The target is the bacterial protein known as Pathogenicity locus, or possibly one domain of it.

Target sequence: MAFSSNEKELLRTVKGVGPKVIARLEELGFSGFEELAEADARDITKAISEELGASCWRNSPMARAAIEGAIRLAQEKSEGKGS

Starting nanobody, numbered sequentially along the chain: QVQLQESGGGLVQAGGSLRLSCAASGRFDGDNNMGWYRQAPGKERELVATISDNGVIDYADSVRGRFTIARDNAKNTVYLQMNSLNPEDTAVYYCNAEVLSPEDLSEYKYWGQGTQVTVSS

Predicted starting complex, target first:
Amino acid sequence: MAFSSNEKELLRTVKGVGPKVIARLEELGFSGFEELAEADARDITKAISEELGASCWRNSPMARAAIEGAIRLAQEKSEGKGS
Amino acid sequence: QVQLQESGGGLVQAGGSLRLSCAASGRFDGDNNMGWYRQAPGKERELVATISDNGVIDYADSVRGRFTIARDNAKNTVYLQMNSLNPEDTAVYYCNAEVLSPEDLSEYKYWGQGTQVTVSS
Repeated sequence: MAFSSNEKELLRTVKGVGPKVIARLEELGFSGFEELAEADARDITKAISEELGASCWRNSPMARAAIEGAIRLAQEKSEGKGS
Repeated sequence: QVQLQESGGGLVQAGGSLRLSCAASGRFDGDNNMGWYRQAPGKERELVATISDNGVIDYADSVRGRFTIARDNAKNTVYLQMNSLNPEDTAVYYCNAEVLSPEDLSEYKYWGQGTQVTVSS
């Protein structure tokens, strides 16, 4: 499963989140904002770092900020459902 | 575009020490790691040590406690202090850098040309 076109469009408004980051989130199994809203950014950056073999993702403040931004967006768009 | 230049390799007797240096020319535009890999004849290139620009360090188990990595961000230079060397440390040592693009977090990898370290028994 993948994010919807609307979800991808919204995700691209987050600094550092482009098509490559979105594809990596889909590879980790995220396919909707409800799932993403529940995630921990450090778990995501660690998992991406392990898949790529590069430690830079695990320890990068930029990568963490981008993933945190994506999670916050997902939480905001889910707010009317779980208030 | 980043170019990496290693120095400090050479011949040393077992039990001895060497210090490797690697200077990056150009700018890192993004969060980054620098570090060292090595390749002995007939073997695959293996990680030795890495250090991120914010100071997070990782060592291969085979060198932990004997090698120390350090970094001077102002000079864009990484150092590898190698102590208690043994013949199995003989290899070409390659400087490596990995940079995440701030725009889309793409990974860019850079390699030096390598410096020979030879440890005689």

All structures and binding outcomes here are computational predictions, and none has been measured.

## Trial 1: Position 98

Glu98→Leu, in the binder's CDR3, left predicted binding essentially unchanged. Glutamate had rested against target Ala54 and Cys56, whereas leucine only grazed them. Elsewhere, target Lys20 traded its salt bridge with binder Glu107 for a hydrogen bond with binder Ser106. Simply replacing the charge with a hydrophobic group seemed to offer little, and the starting sequence remained the working design.

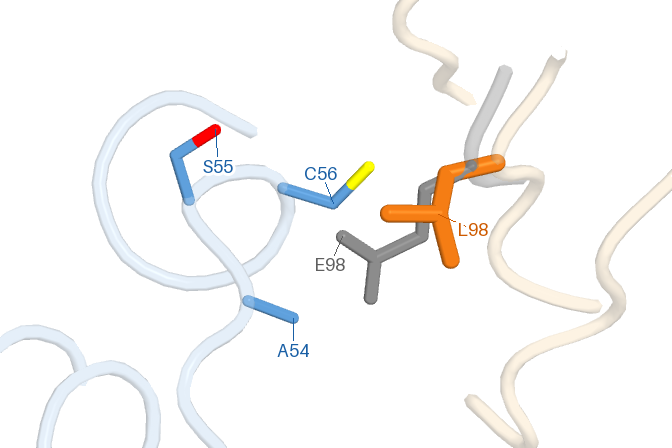
Glu98→Leu is shown beside target Ala54, Ser55 and Cys56, with the old side chain gray, the new one orange and the target residues blue. In every panel, a dashed line is a polar contact in that particular model; some don't hold up in repeat predictions, and the text doesn't count them.

## Trial 2: Positions 31, 105 and 106

With Asp31→Tyr in CDR1 and Leu105→Tyr and Ser106→Asn in CDR3, predicted affinity fell sharply. Asp31 had hydrogen-bonded to target Ser60 and the Met62 backbone, and Leu105 had nestled among target Val21, Trp57, Met62 and Ala63. Ser106 had only brushed target Lys20. The variant could not be placed reliably on the target. Bulky rings may have disrupted the first two sites, but no single mutation could be blamed.

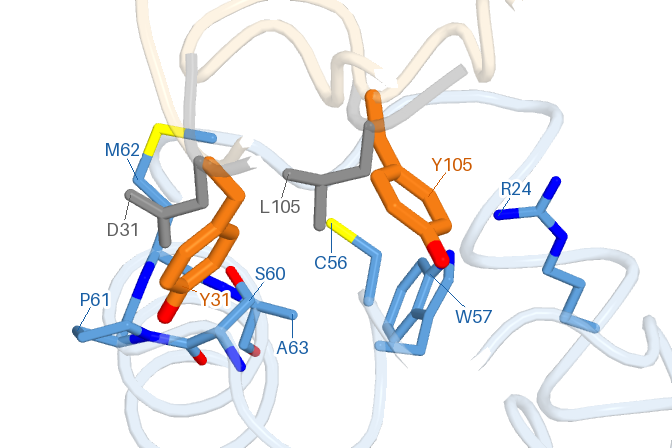
Leu105→Tyr and Asp31→Tyr are overlaid on the earlier design's pose, near target Trp57, Ser60, Met62 and Ala63.

## Trial 3: Positions 58, 98 and 101

Asp58→Glu in CDR2, together with Glu98→Trp and Ser101→Ala in CDR3, improved predicted binding. Tryptophan kept the contacts with target Ala54 and Cys56 and also reached Leu52. Glu58 lightly touched target Ser55, Arg58 and Asn59, where aspartate had made no lasting contact, while position 101 stayed at the margin of target Met62. The broad indole ring offered a plausible explanation, although its effect was not isolated. All three mutations entered the working design.

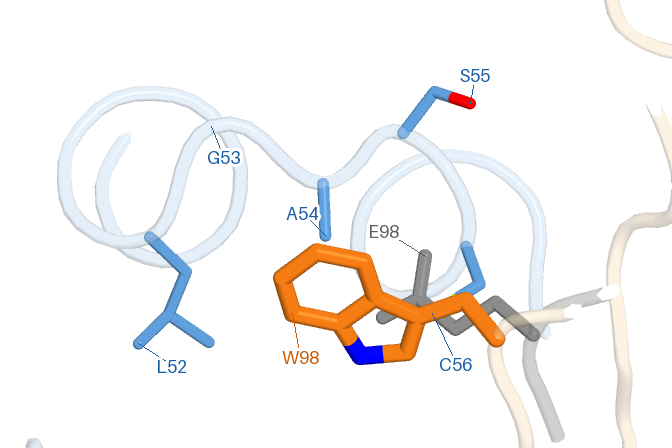
Glu98→Trp is shown with the target stretch from Leu52 to Cys56.

## Trial 4: Position 104

Asp104→Leu, in CDR3, made the nanobody far less likely to bind, by the model. Aspartate had only skimmed target Gly16, Lys20 and Val21, yet the variant had no dependable binding orientation. Such light contacts did not explain the loss. One possibility is that a carboxylate suits the start of this target helix, where backbone amides tend to be exposed.

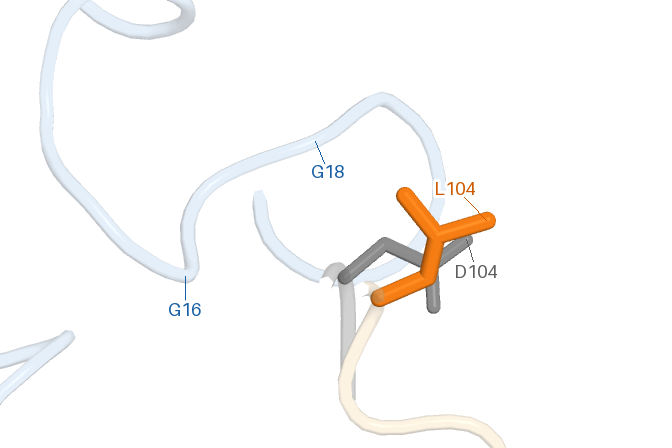
Asp104→Leu is shown near target Gly16 and Gly18.

## Trial 5: Position 33

Predicted affinity rose with Asn33→Gln in CDR1. Both amides hydrogen-bonded to target Ser55, but glutamine also lay against that serine, whereas asparagine had leaned on target Cys56. The extra methylene may have let the same polar group meet its partner more comfortably. Gln33 was carried forward.

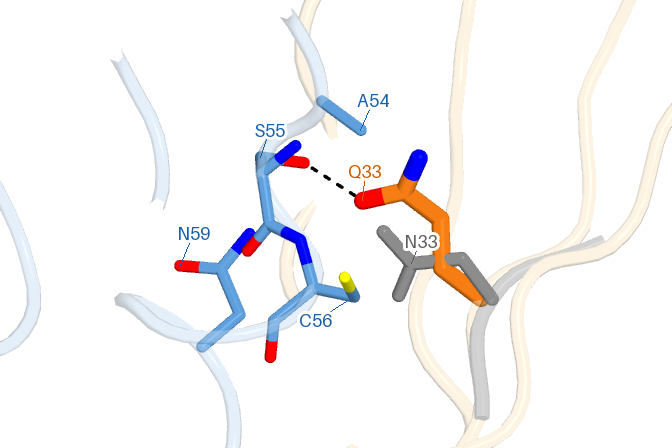
Asn33→Gln is shown with target Ala54, Ser55, Cys56 and Asn59.

## Trial 6: Position 107

Glu107→Tyr, in CDR3, greatly reduced predicted binding. Glutamate had formed a salt bridge with target Arg24, accepted a hydrogen bond from Trp57 and rested on Leu52. Tyrosine preserved only the Leu52 contact, and binder Gln33 also lost its packing against target Ser55. An aromatic ring apparently could not replace a carboxylate with well-matched polar partners.

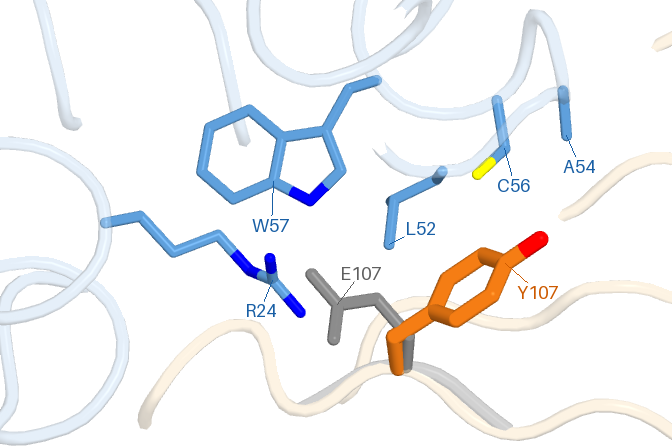
Glu107→Tyr is shown with target Arg24, Leu52 and Trp57.

## Trial 7: Positions 52, 102 and 106

Combining Ser52→Arg in CDR2 with Pro102→Val and Ser106→Val in CDR3 decreased predicted affinity steeply. Ser52 had scarcely reached target Asn59, while arginine packed against Asn59 and Cys56 and hydrogen-bonded to the Cys56 backbone. Val102 retained the contact with target Met62, but Val106 gave up serine's hydrogen bond and packing with target Lys20.

Binder Trp98 and Asp104 gained contacts, while Gln33, Val56 and Glu107 lost packing. Arginine may have displaced its neighbours, or removing proline may have loosened CDR3, but these effects could not be separated.

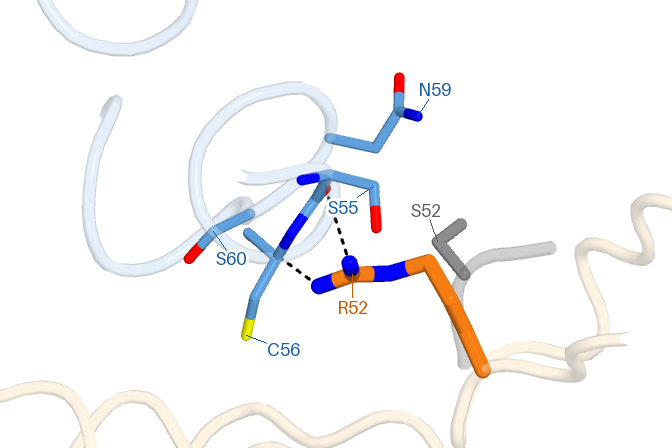
Ser52→Arg is shown beside target Ser55, Cys56, Asn59 and Ser60.

## Trial 8: Position 101

After the reversion Ala101→Ser, predicted binding was about the same. Either residue made only glancing contact with target Met62, suggesting that the gain in trial 3 had come mainly from the other two mutations, alone or together. The working design kept alanine.

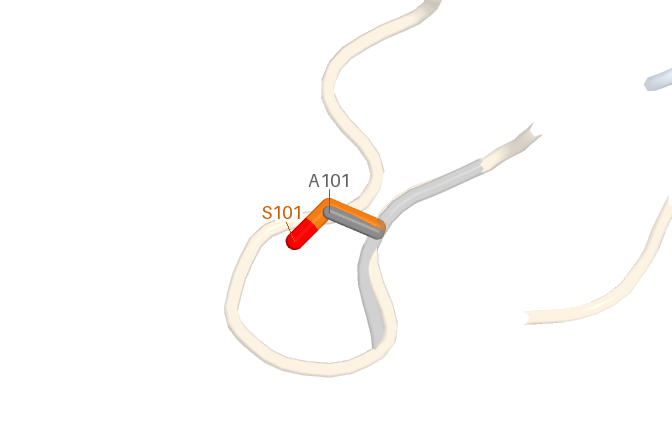
Ala101→Ser is shown with no target residue close enough to be drawn.

## Trial 9: Position 106

Ser106→Glu made no appreciable difference to predicted affinity. The hydrogen bond to target Lys20 became a salt bridge, with packing preserved. Binder Gln33 left target Ser55 for the Ala54 backbone, binder Trp98 picked up Ser55, and binder Asp104 made a backbone hydrogen bond with target Gly16. These changes may have cancelled, or the ion pair may have barely repaid the cost of shedding water. Serine stayed.

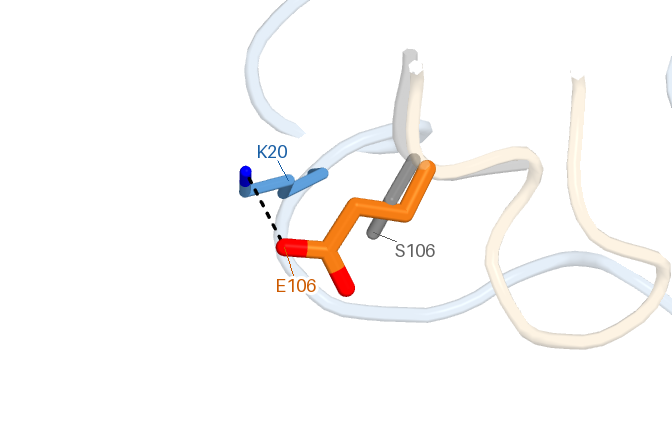
Ser106→Glu is shown with target Lys20.

## Trial 10: Positions 56, 98 and 105

Val56→Leu in CDR2, with Trp98→Phe and Leu105→Met, reduced predicted binding. Each position kept its target partners: Asn59 for position 56; Leu52, Ala54 and Cys56 for 98; and Val21, Trp57, Met62 and Ala63 for 105. The contacts therefore did not account for the decline. A smaller ring or a more flexible chain might have fitted less snugly, but no mutation was tested alone.

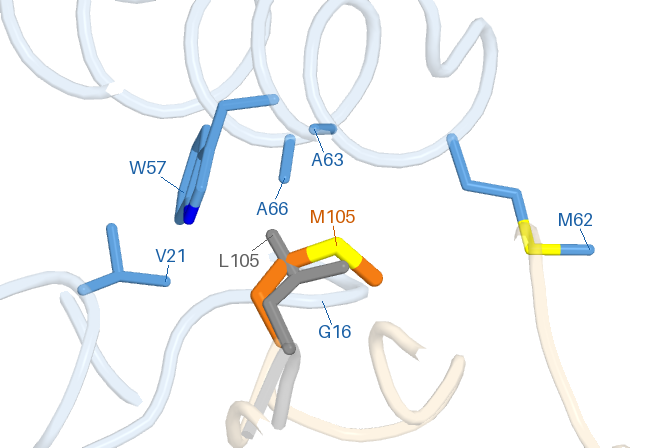
Leu105→Met is shown among target Val21, Trp57, Met62 and Ala63.

## Trial 11: Position 107

Predicted affinity fell with Glu107→Asp. The shorter acid still paired with target Arg24 and touched Leu52, but it lost the hydrogen bond to Trp57. Charge alone thus seemed insufficient, and glutamate's extra reach probably allowed it to engage the arginine and tryptophan together.

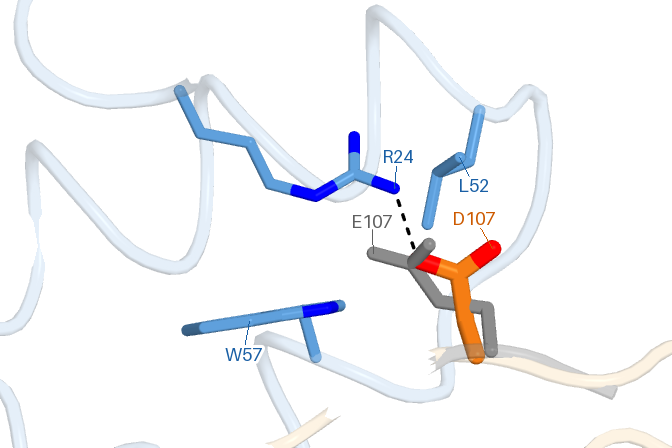
Glu107→Asp is shown beside target Arg24, Leu52 and Trp57.

## Trial 12: Position 100

Leu100→Val, in CDR3, left the design less likely to bind, by the model. Valine kept leucine's contacts with target Cys56 and Trp57 and added Ser60. Binder Asp104 gained hydrogen bonds to the target backbone at Gly18 and Lys20, while binder Gln33 lost its packing on target Ser55. Despite the added contacts, the shorter side chain may have filled the space beside Trp57 less well.

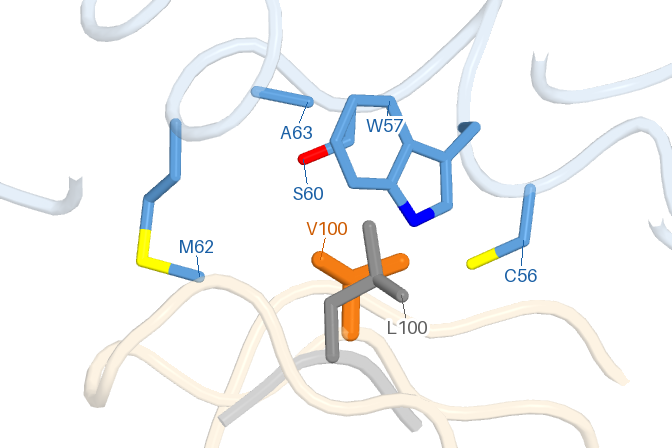
Leu100→Val is shown with target Cys56, Trp57 and Ser60.

## Trial 13: Position 100

Leu100→Asn caused a large decrease in predicted affinity. Asparagine touched target Cys56 but no longer Trp57, and the shifts elsewhere matched those seen with valine. Because asparagine is roughly leucine's shape but polar, the two trials together suggested that this site needs both reach and a nonpolar surface. Leu100 was retained.

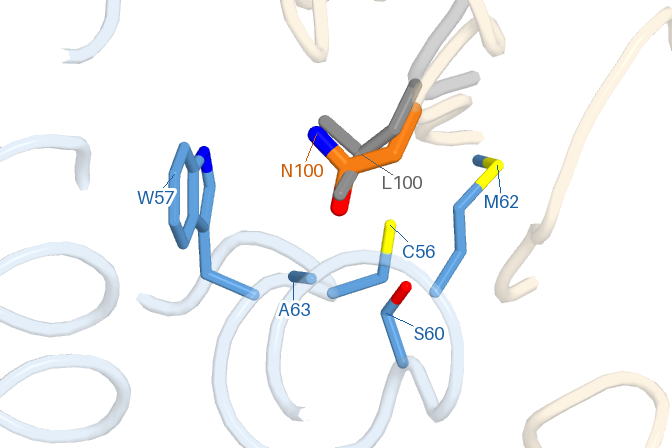
Leu100→Asn is shown near target Cys56, Trp57 and Ser60.

## Trial 14: Position 106

With Ser106→Leu, predicted binding was effectively unchanged. Leucine lay against target Lys20 without serine's hydrogen bond, and binder Asp104 and Gln33 shifted as in the position 100 variants. Since serine, glutamate and leucine fared alike, a polar bond from this position appeared dispensable. The working design kept serine.

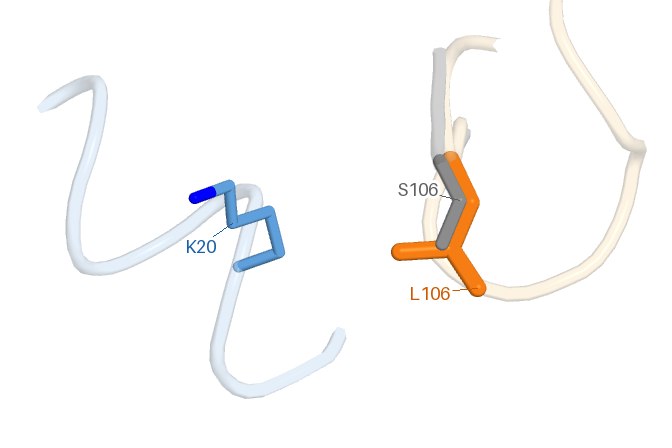
Ser106→Leu is shown beside target Lys20.

## Trial 15: Position 107

Glu107→Gly brought a steep fall in predicted affinity. Without a side chain, the position lost its hold on target Arg24, Leu52 and Trp57, and binder Gln33 again stopped packing against target Ser55. The series suggested that the charge mattered greatly and the length refined the fit, since aspartate had cost less than either tyrosine or glycine.

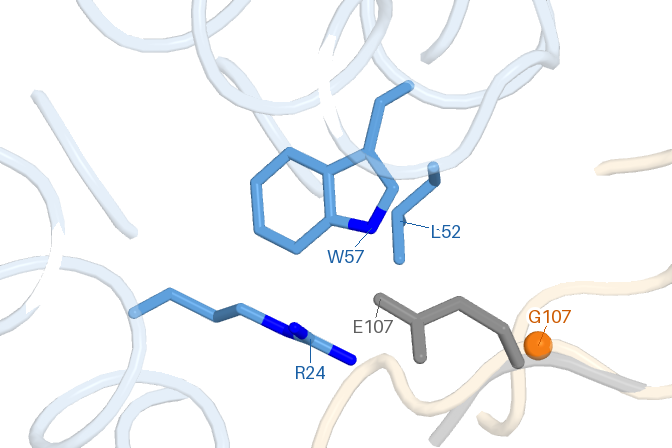
Glu107→Gly is shown with target Arg24, Leu52 and Trp57.

## Trial 16: Position 105

Leu105→Ile greatly improved predicted binding. Isoleucine kept the contacts with target Trp57, Met62 and Ala63, exchanged Val21 for Gly16, and formed a backbone-to-backbone hydrogen bond with that glycine. Next door, binder Asp104 settled against target Gly18 and Pro19 and hydrogen-bonded to the Gly18 backbone.

Branching closer to the main chain may have seated this part of CDR3 better against the target's glycine-rich loop. The Gly18 contacts alone were unlikely to be the reason, as they had also appeared in variants that brought no gain. Ile105 joined the working design.

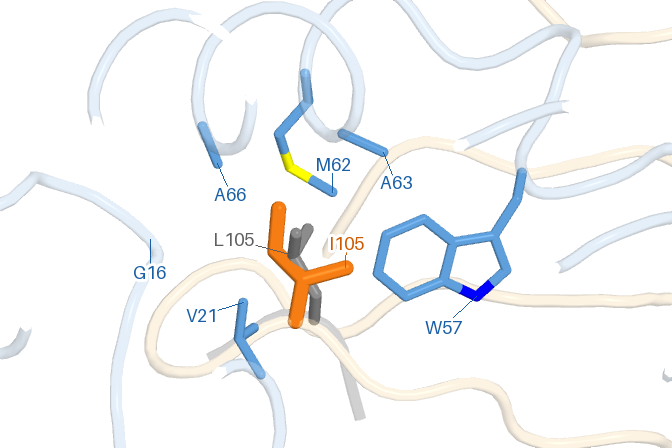
Leu105→Ile is shown among target Gly16, Val21, Trp57, Met62 and Ala63.

## The resulting design

The best design came from trial 16 and carried Asn33→Gln, Asp58→Glu, Glu98→Trp, Ser101→Ala and Leu105→Ile. Its predicted binding was much improved over the start, and its interface was modelled with confidence.

Final sequence: QVQLQESGGGLVQAGGSLRLSCAASGRFDGDNQMGWYRQAPGKERELVATISDNGVIEYADSVRGRFTIARDNAKNTVYLQMNSLNPEDTAVYYCNAWVLAPEDISEYKYWGQGTQVTVSS

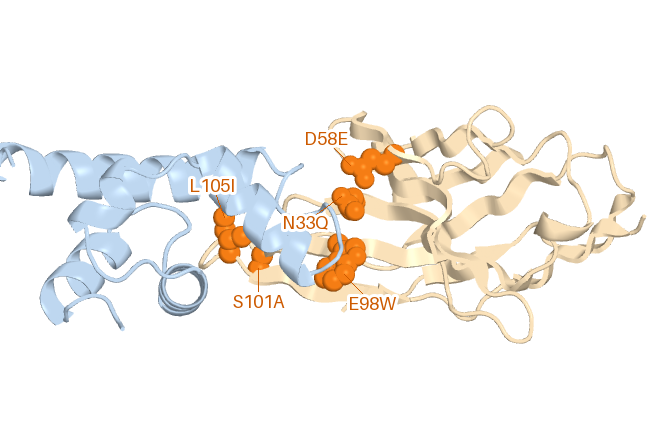
The whole final complex is shown with the target pale blue, the binder pale orange and the side chains that differ from the start as orange spheres.

## What the predictions favored

The predictions favored a closely fitted hydrophobic core in CDR3: isoleucine at 105 against target Gly16, Trp57, Met62 and Ala63, and leucine at 100 against target Cys56 and Trp57. Binder Trp98 covered target Ala54 and Cys56, and binder Pro102 met target Met62, although neither contribution was isolated.

Around that core, they favored well-placed acids and an amide. Binder Glu107 spanned target Arg24 and Trp57, and binder Asp104 ended up hydrogen-bonded to the target backbone at Gly18, Lys20 and Val21. At 33, glutamine was preferred to asparagine beside target Ser55. The final model also paired binder Asp31 with target Ser60 and Met62, binder Glu58 with target Arg58, and binder Tyr108 with target Lys20, though none was tested alone.

Positions 101 and 106 tolerated the single mutations tried. The predictions argued against removing the acid at 104 or 107, shortening the side chain at 100 or 107, or making 100 polar. Less certainly, they also disfavored bulky aromatic rings at 31 and 105.